Q: The site on this alpha/beta hydrolase from Nonomuraea mixes oily and aromatic side chains with arginines and acidic residues. How can a nanobody cover the nonpolar parts without leaving charges cut off from water and unpaired?

The target sequence is: MSGCFTEDDGKIFKHSGDLPGVITGDGPVGVVISYERRGSVCAWRPLSDRLVAAGYRVLLYVRGSSQFPEDATVAMGKRLAKEKGVKRLFLVGGSIGATTAVPAALRLEGKVAGVVALSGQISEENAARLTVPLLQIGSENDGYGGAADLARAHDAATKAADNQTMVIPGESLHASALFSSPHGEDVLDRVVAFMERHKG

The starting nanobody is: QVQLVETGGGLVQAGGSLRLSCAASGNISAIEIMGWFRQAPGKQRELVAAITSKGIINYADSVKGRFTISRDNTKGSVYLQMNSLKPEDTAVYYCAAYAPLGEGGDMLYWGRGTQVTVSS

Folding the sequences together gives this model.
Amino acid sequence: MSGCFTEDDGKIFKHSGDLPGVITGDGPVGVVISYERRGSVCAWRPLSDRLVAAGYRVLLYVRGSSQFPEDATVAMGKRLAKEKGVKRLFLVGGSIGATTAVPAALRLEGKVAGVVALSGQISEENAARLTVPLLQIGSENDGYGGAADLARAHDAATKAADNQTMVIPGESLHASALFSSPHGEDVLDRVVAFMERHKG
Amino acid sequence: QVQLVETGGGLVQAGGSLRLSCAASGNISAIEIMGWFRQAPGKQRELVAAITSKGIINYADSVKGRFTISRDNTKGSVYLQMNSLKPEDTAVYYCAAYAPLGEGGDMLYWGRGTQVTVSS
């Protein structure tokens, strides 16, 4: 945790009382990253650094136990959308952060360019309502957000403008653990390519 | 897993009151947050009120001072007392529960919803 993000990396802020967050980069396309259970802002640095280098403005935040994850994502989306020059958002998340990114996107109507869901268990009902691009990534053998969950949400997401899945074969790695796997660079490349295609 | 069942919805005149109840059953020991969301026709779903197992409460600005959430951790129940009801409160109200320490990952549960209709 120490040395993960500092004031040299970006704009530190407080939310929900004393919980820290950081906005890094200065581009016109925002990204809200919502990590997994017992995850961290630091674990998502492999993706956030690549996105900043690619010209995105990335919001990462510590999520407390006093707020529903979906509401936290919506609140952070609204915060980032108010930053000067931010025109559109991607919502990116792992595990519960991925699962809740889709209903959060529905509530941030008009502001969201796409959703990237790592190891998410997106409900058929929410998937069916989504109209923006969706990328799901997960490990074949993961019990939460694995191949079966991805396929079910994919089949339901009939209105998504671009509906992609990437299943990591033979693995059960979860959320940000995908970044350090043997397929980590492929995962990072796929996320960035998807976002570049839809950034508007 | 966890099932949530809402009761207490119905039709009420503006200025009136209703009390919603939500009972959780199943593996309820890991539930940290319970609360209420609502969705009016043509509107997006919004948080109404939430309460943690330790009694930390959050309300939407639109309901502060009129609605009171409470919780019985032993029964796994959450309640919403709605006073001074307005036509704008008309919506389907959903109970929700969040279990951050679930064995297969974080678990978010939803009830089927109960209709609240406020007439003038």

A: That depends on where each side chain lands. All structures and outcomes here are computed predictions, with no experimental measurements behind them. Each trial is compared with the reference, meaning the best design so far. Numbering runs sequentially along each chain rather than following an antibody scheme, and every mutation is in the binder.

Q: What happens with Ile33Met in CDR1 and Tyr98Asp in CDR3?

A: Ile33 lies against target Ser66, Gln67 and Phe68, and Tyr98 against target Phe68, Pro69 and Ile96. The pair comes out behind in the prediction, with no reliable placement on the target. Replacing a ring with a short, charged group beside nonpolar residues is a plausible cost, though the two mutations cannot be separated.

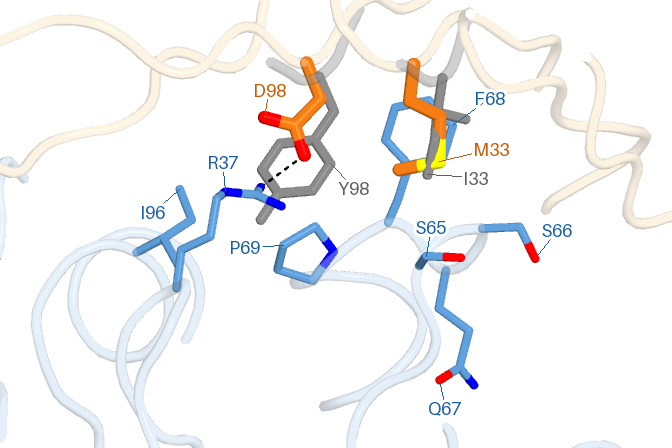
Ile33Met and Tyr98Asp near target Ser66, Phe68, Pro69 and Ile96, with old side chains gray, new ones orange and target residues blue. In every panel, a dashed line is a polar contact in that particular model; only those that persist from model to model count as bonds in the text.

Q: How about Ala97Asp with Leu108Phe, both in CDR3?

A: Ala97 only grazes target Phe68, while Leu108 rests against it. Together the mutations are predicted to be harmful. The modelled complex is too uncertain to show new contacts. The aspartate may bury a charge at the base of the loop, or the phenylalanine may be too bulky.

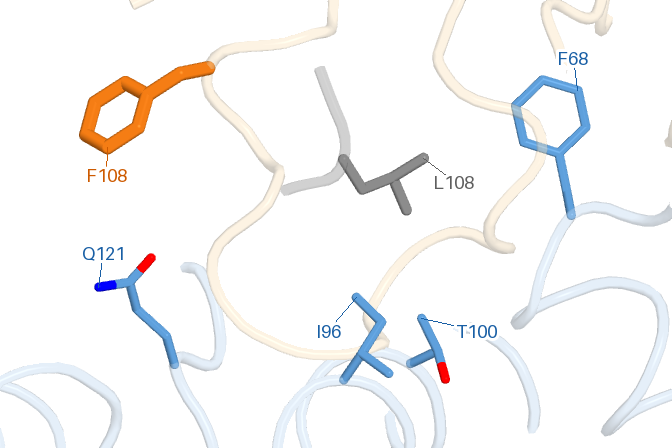
Leu108Phe beside target Phe68, Ile96, Thr100 and Gln121.

Q: And Ile56Met in CDR2, combined with Tyr98Phe and Pro100Val in CDR3?

A: Ile56 brushes target Ser66, Pro100 brushes target Arg37, and Tyr98 covers target Phe68, Pro69 and Ile96. This trial falls behind the reference in the prediction and yields no dependable binding geometry. Losing the tyrosine hydroxyl or the proline's stiffness could matter, but no single mutation can be blamed.

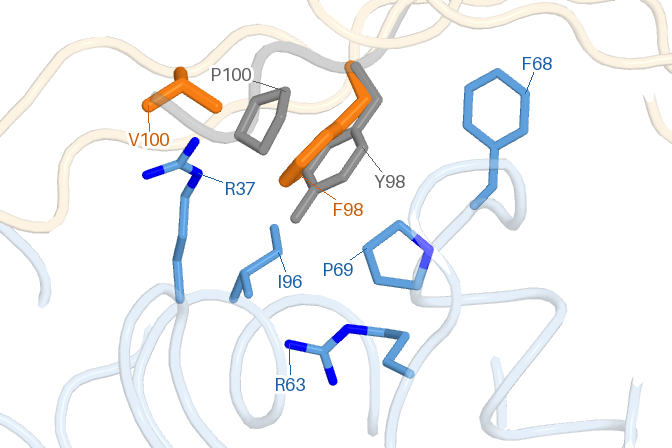
Tyr98Phe and Pro100Val with target Arg37, Phe68, Pro69 and Ile96.

Q: What does Gly35Tyr do on its own?

A: Gly35, in CDR1, makes only faint contact with target Phe68. The mutation is predicted to be harmful, and the binder's position becomes uncertain. Glycine has no side chain, so it may leave room for the target's ring that a tyrosine would fill.

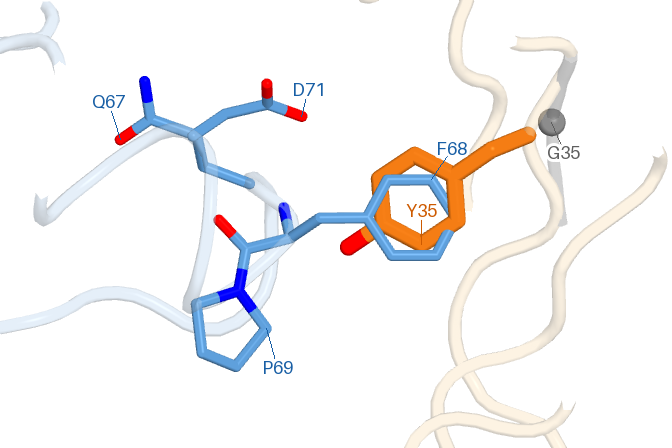
Gly35Tyr near target Gln67, Phe68, Pro69 and Asp71.

Q: What about its neighbour, with Met34Pro?

A: Met34 also hardly reaches target Phe68. The variant comes out behind in the prediction, without a trustworthy arrangement of the two proteins. Proline restricts the backbone and removes a hydrogen bond donor, so it may distort the strand that supports the neighbouring contacts.

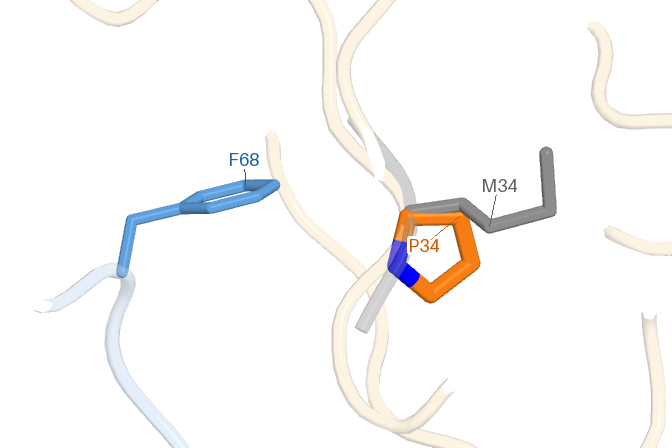
Met34Pro and target Phe68.

Q: How does Leu101Tyr in CDR3 fare?

A: Leu101 just skims target Arg37. The mutation is predicted to be harmless but no real gain, so the starting design remains the reference. Tyr101 settles against target Ser65, and the backbone of binder Gly102 hydrogen bonds to target Arg37. Binder Gln44 gains contact with target Leu106 and trades its hydrogen bond to target Glu109 for one to Arg129. These shifts apparently add little overall.

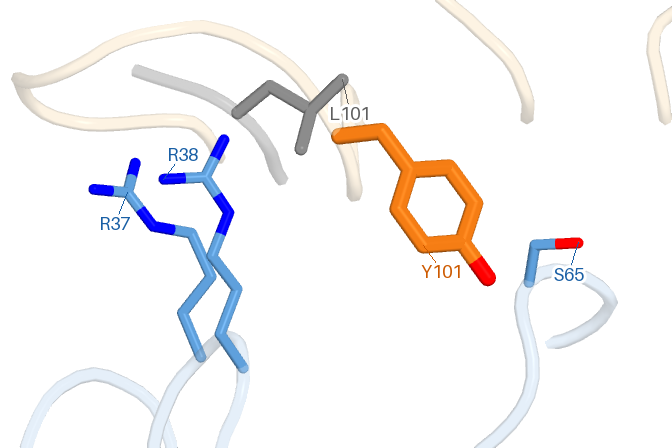
Leu101Tyr among target Arg37, Arg38 and Ser65.

Q: Suppose Leu101Phe is paired with Thr52Tyr in CDR2?

A: Thr52 sits against target Ser66, and Leu101 has its light touch on target Arg37. The prediction puts this pair behind, and no clear interface emerges. Since position 101 tolerates tyrosine, crowding by the large ring at 52 is the likelier cause, although this trial does not isolate it.

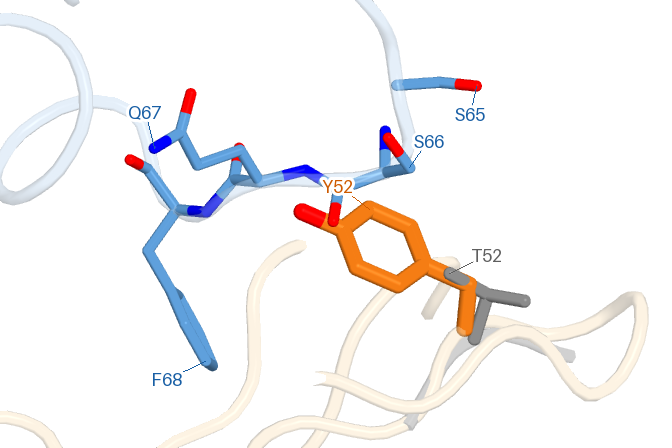
Thr52Tyr beside target Ser65, Ser66, Gln67 and Phe68.

Q: What is the effect of Tyr98Ile alone?

A: Tyr98 contacts target Phe68, Pro69 and Ile96. Isoleucine there is predicted to be harmful and leaves the binding mode unresolved. Being nonpolar seems insufficient at this position, where the tyrosine's reach, flat ring or hydroxyl may be needed.

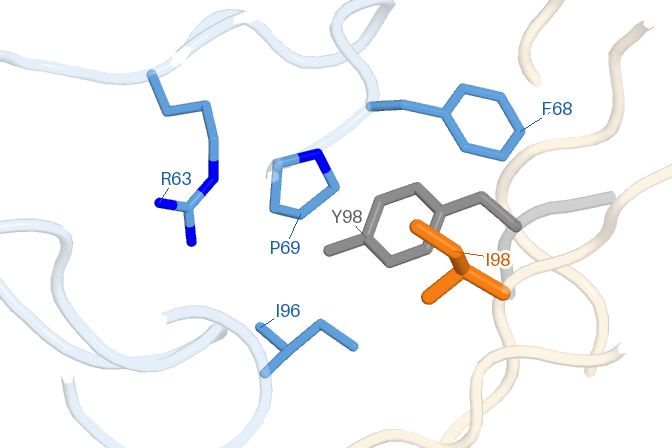
Tyr98Ile with target Arg63, Phe68, Pro69 and Ile96.

Q: And Ile33Phe together with Leu101Ser?

A: Ile33 lines target Ser66, Gln67 and Phe68, while Leu101 scarcely meets target Arg37. The combination comes out behind in the prediction, and its contacts cannot be read with confidence. A rigid ring may fit poorly against that target loop, but the serine could also contribute.

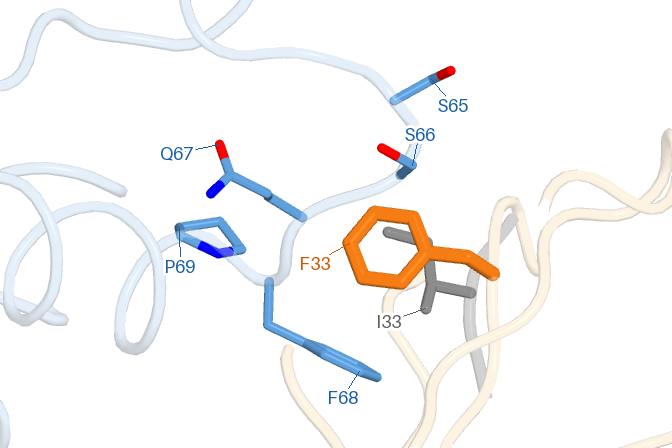
Ile33Phe next to target Ser66, Gln67 and Phe68.

Q: What about Ile33Leu with Gly105Tyr in CDR3?

A: Ile33 touches that same loop, and Gly105 has no consistent target contact. This pair comes out far ahead in the prediction and becomes the reference. Leu33 keeps the isoleucine's partners, Tyr105 reaches target Tyr144 and His174, and the backbone of binder Gly104 gains a hydrogen bond to target Arg37. Covering a second aromatic patch is an attractive explanation, though leucine may also fit better.

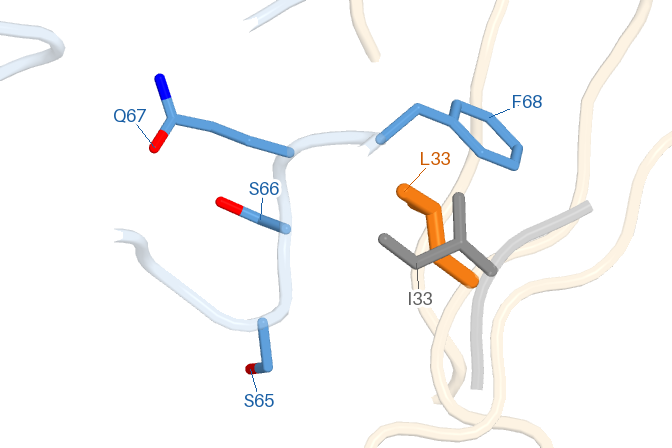
Ile33Leu next to target Ser66, Gln67 and Phe68.

Q: What follows from Leu33Glu, Gly104Asp and Leu108Glu together?

A: Leu33 lies along target Ser66, Gln67 and Phe68, Gly104 bonds through its backbone to target Arg37, and Leu108 meets target Phe68. The set is predicted to be very harmful, and no credible complex results. Three new carboxylates could be costly to pull out of water, but their separate effects are hidden.

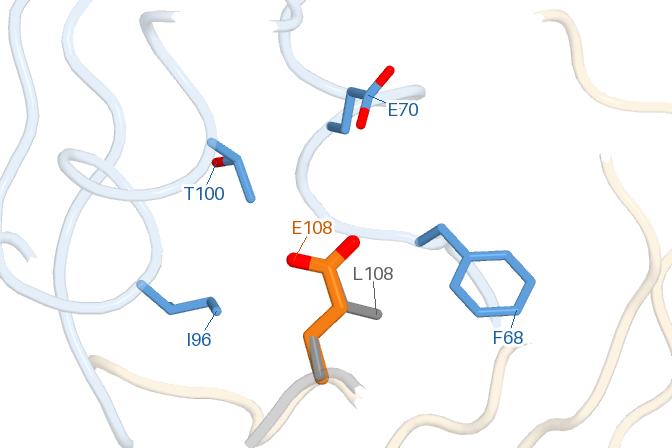
Leu108Glu with target Phe68, Glu70, Ile96 and Thr100.

Q: How do Glu32Asn in CDR1, Tyr98Phe and Leu101Ile do?

A: In this reference, Glu32 grazes target Ser65, Leu101 grazes target Arg38, and Tyr98 rests on target Phe68 and Pro69. The variant lands far behind in the prediction, with no settled orientation. Tyr98Phe again appears in a losing combination, which hints that the hydroxyl matters without establishing it.

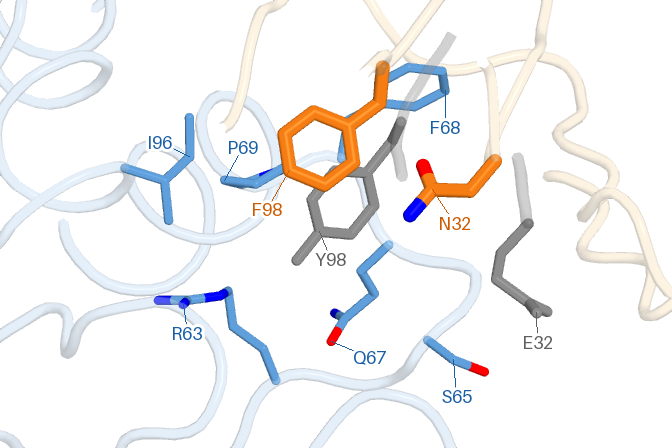
Tyr98Phe and Glu32Asn near target Ser65, Gln67, Phe68 and Pro69.

Q: What about Leu108Glu by itself?

A: Leu108 leans on target Phe68. The mutation is predicted to be helpful and is carried into the reference. Glu108 touches target Phe68 and Pro69 and hydrogen bonds to the backbone of target Glu70. Its carbon stem probably preserves the packing while its tip finds a polar partner. That apparently outweighs the nearby negative charge of Glu70 and the loss of binder Gln44's hydrogen bond to target Leu106 and binder Leu47's contact with target Asp71. The earlier acidic trio therefore probably suffers from its other mutations, or from the combination.

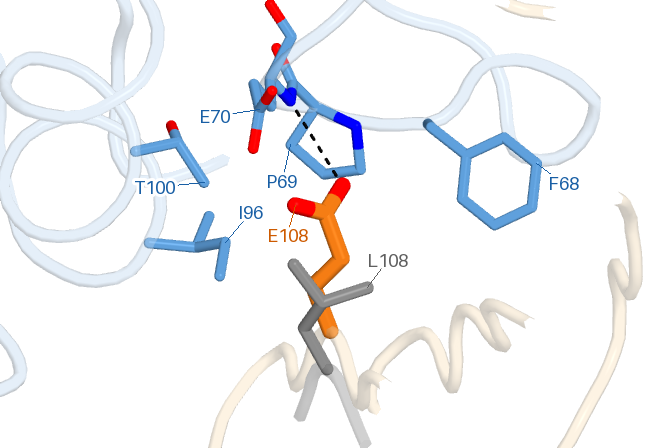
Leu108Glu beside target Phe68, Pro69 and Glu70.

Q: And Tyr98Asp, Leu101Ile and Tyr105Trp?

A: Tyr98 now contacts target Ser65, Phe68 and Pro69, Leu101 meets target Arg38, and Tyr105 lies against target Tyr144 and His174. This trial comes out far behind in the prediction and offers no reliable view of new contacts. Losing the ring at 98 fits the earlier pattern, but the result cannot tell us whether tryptophan alone would suit 105.

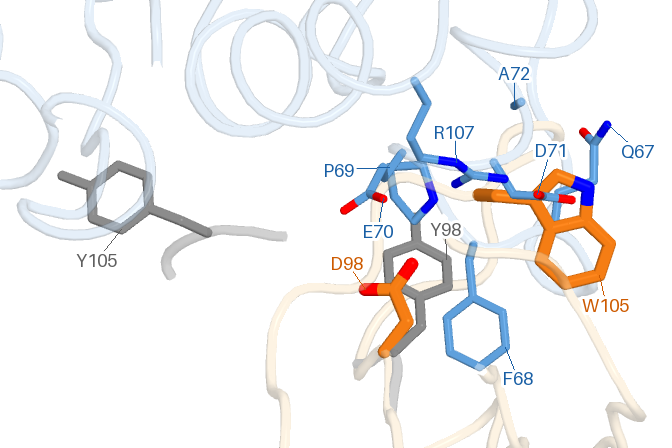
Tyr105Trp and Tyr98Asp, shown with target Phe68, Pro69, Glu70 and Asp71.

Q: What happens with Ile56Thr, Pro100Arg and Gly104Phe?

A: Ile56 has no lasting target contact, Pro100 sits against target Ser65, and the Gly104 backbone now hydrogen bonds to target Arg38. The trio comes out ahead in the prediction, and all three join the reference. Thr56 still lacks a steady partner, Arg100 lies against target Arg37 despite their like charges, and Phe104 only brushes target Arg37 and Arg38.

Elsewhere, binder Leu101 gains contact with target Tyr144, binder Asp106 forms a backbone hydrogen bond with that tyrosine, and binder Met107 reaches target Thr99. Binder Glu32 and Tyr98 let go of target Ser65, and Asp106 loses a salt bridge to target Arg63. The mutated residues' own contacts do not explain the gain, which may come from a rearranged CDR3.

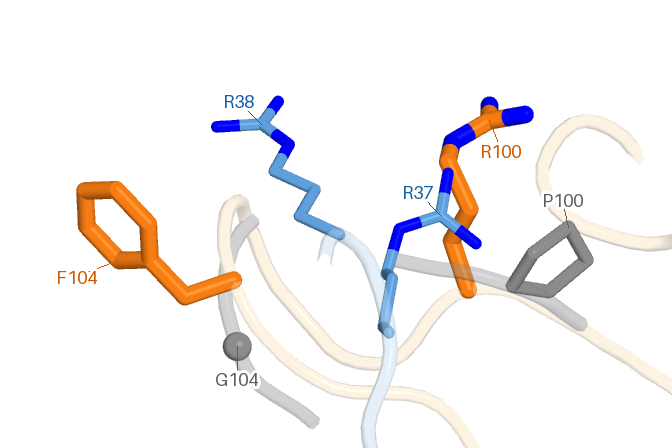
Pro100Arg and Gly104Phe with target Arg37 and Arg38.

Q: How does Glu108Tyr fare?

A: Glu108 touches target Phe68, Pro69, Glu70 and Thr100, bonding to the Glu70 backbone while close to its charge. Tyrosine is predicted to be very harmful, so glutamate stays. Tyr108 keeps those partners and the hydrogen bond, removes the like-charge pairing and adds target Ile96. Binder Leu47, Ala50 and Glu103 gain contacts with target Asp71, Phe68 and Arg38, respectively, while binder Phe37, Leu101 and Met107 lose theirs with target Asp71, Tyr144 and Thr99. The local contacts do not account for the drop; the larger ring may shift the rest of the interface.

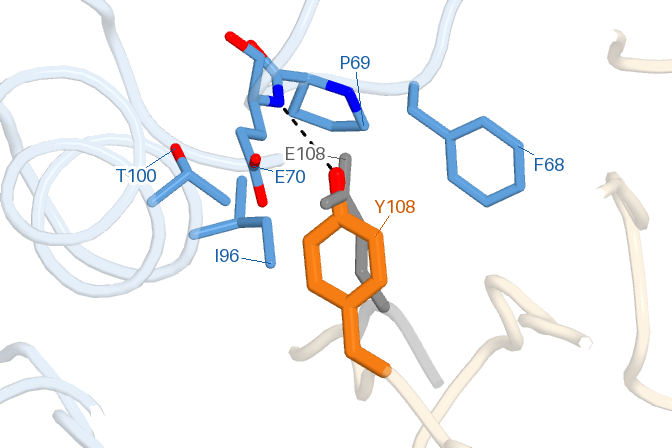
Glu108Tyr among target Phe68, Pro69, Glu70, Ile96 and Thr100.

Q: Which design is best overall?

A: The one carrying Ile33Leu, Ile56Thr, Pro100Arg, Gly104Phe, Gly105Tyr and Leu108Glu. It comes out far ahead of the start in the prediction, with a confidently modelled interface.

Its sequence is: QVQLVETGGGLVQAGGSLRLSCAASGNISAIELMGWFRQAPGKQRELVAAITSKGTINYADSVKGRFTISRDNTKGSVYLQMNSLKPEDTAVYYCAAYARLGEFYDMEYWGRGTQVTVSS

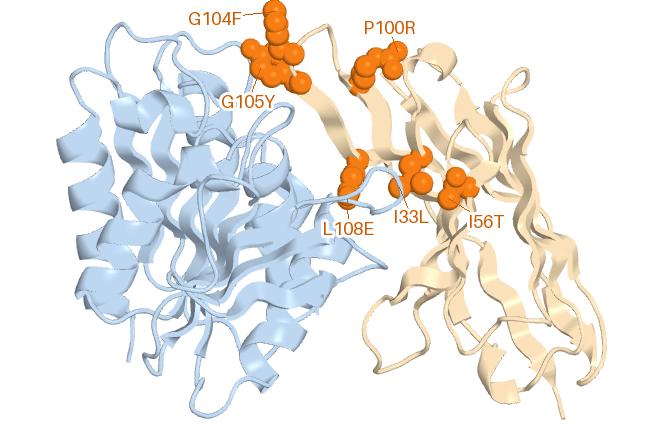
The whole final complex, with the target pale blue, the binder pale orange and side chains that differ from the start as orange spheres.

Q: So what does this target want from a binder?

A: The predictions favor a close enclosure of target Phe68, built from binder Leu33, Phe37, Leu47, Ala96, Tyr98 and the stem of Glu108. That suggests a branched aliphatic side chain at 33, glycine at 35, tyrosine at 98, and at 108 a slender glutamate that can reach the target backbone.

They also favor a CDR3 that extends to target Tyr144 and His174, with tyrosine at 105 meeting both and nonpolar Leu101 and Met107 helping to cover Tyr144. Around these patches, charges find partners: binder Arg45 pairs with target Glu70, binder Asp106 with target Arg37, and binder Gln44 hydrogen bonds to target Glu109.

Single mutations argue against tyrosine at 35 or 108, proline at 34 and isoleucine at 98. Rings at 33 or 52 and acids at 33, 97, 98 or 104 are suspect only from combinations. A nearby like charge can be tolerated in these models, and extra bulk around target Phe68 is best avoided even when it adds contacts.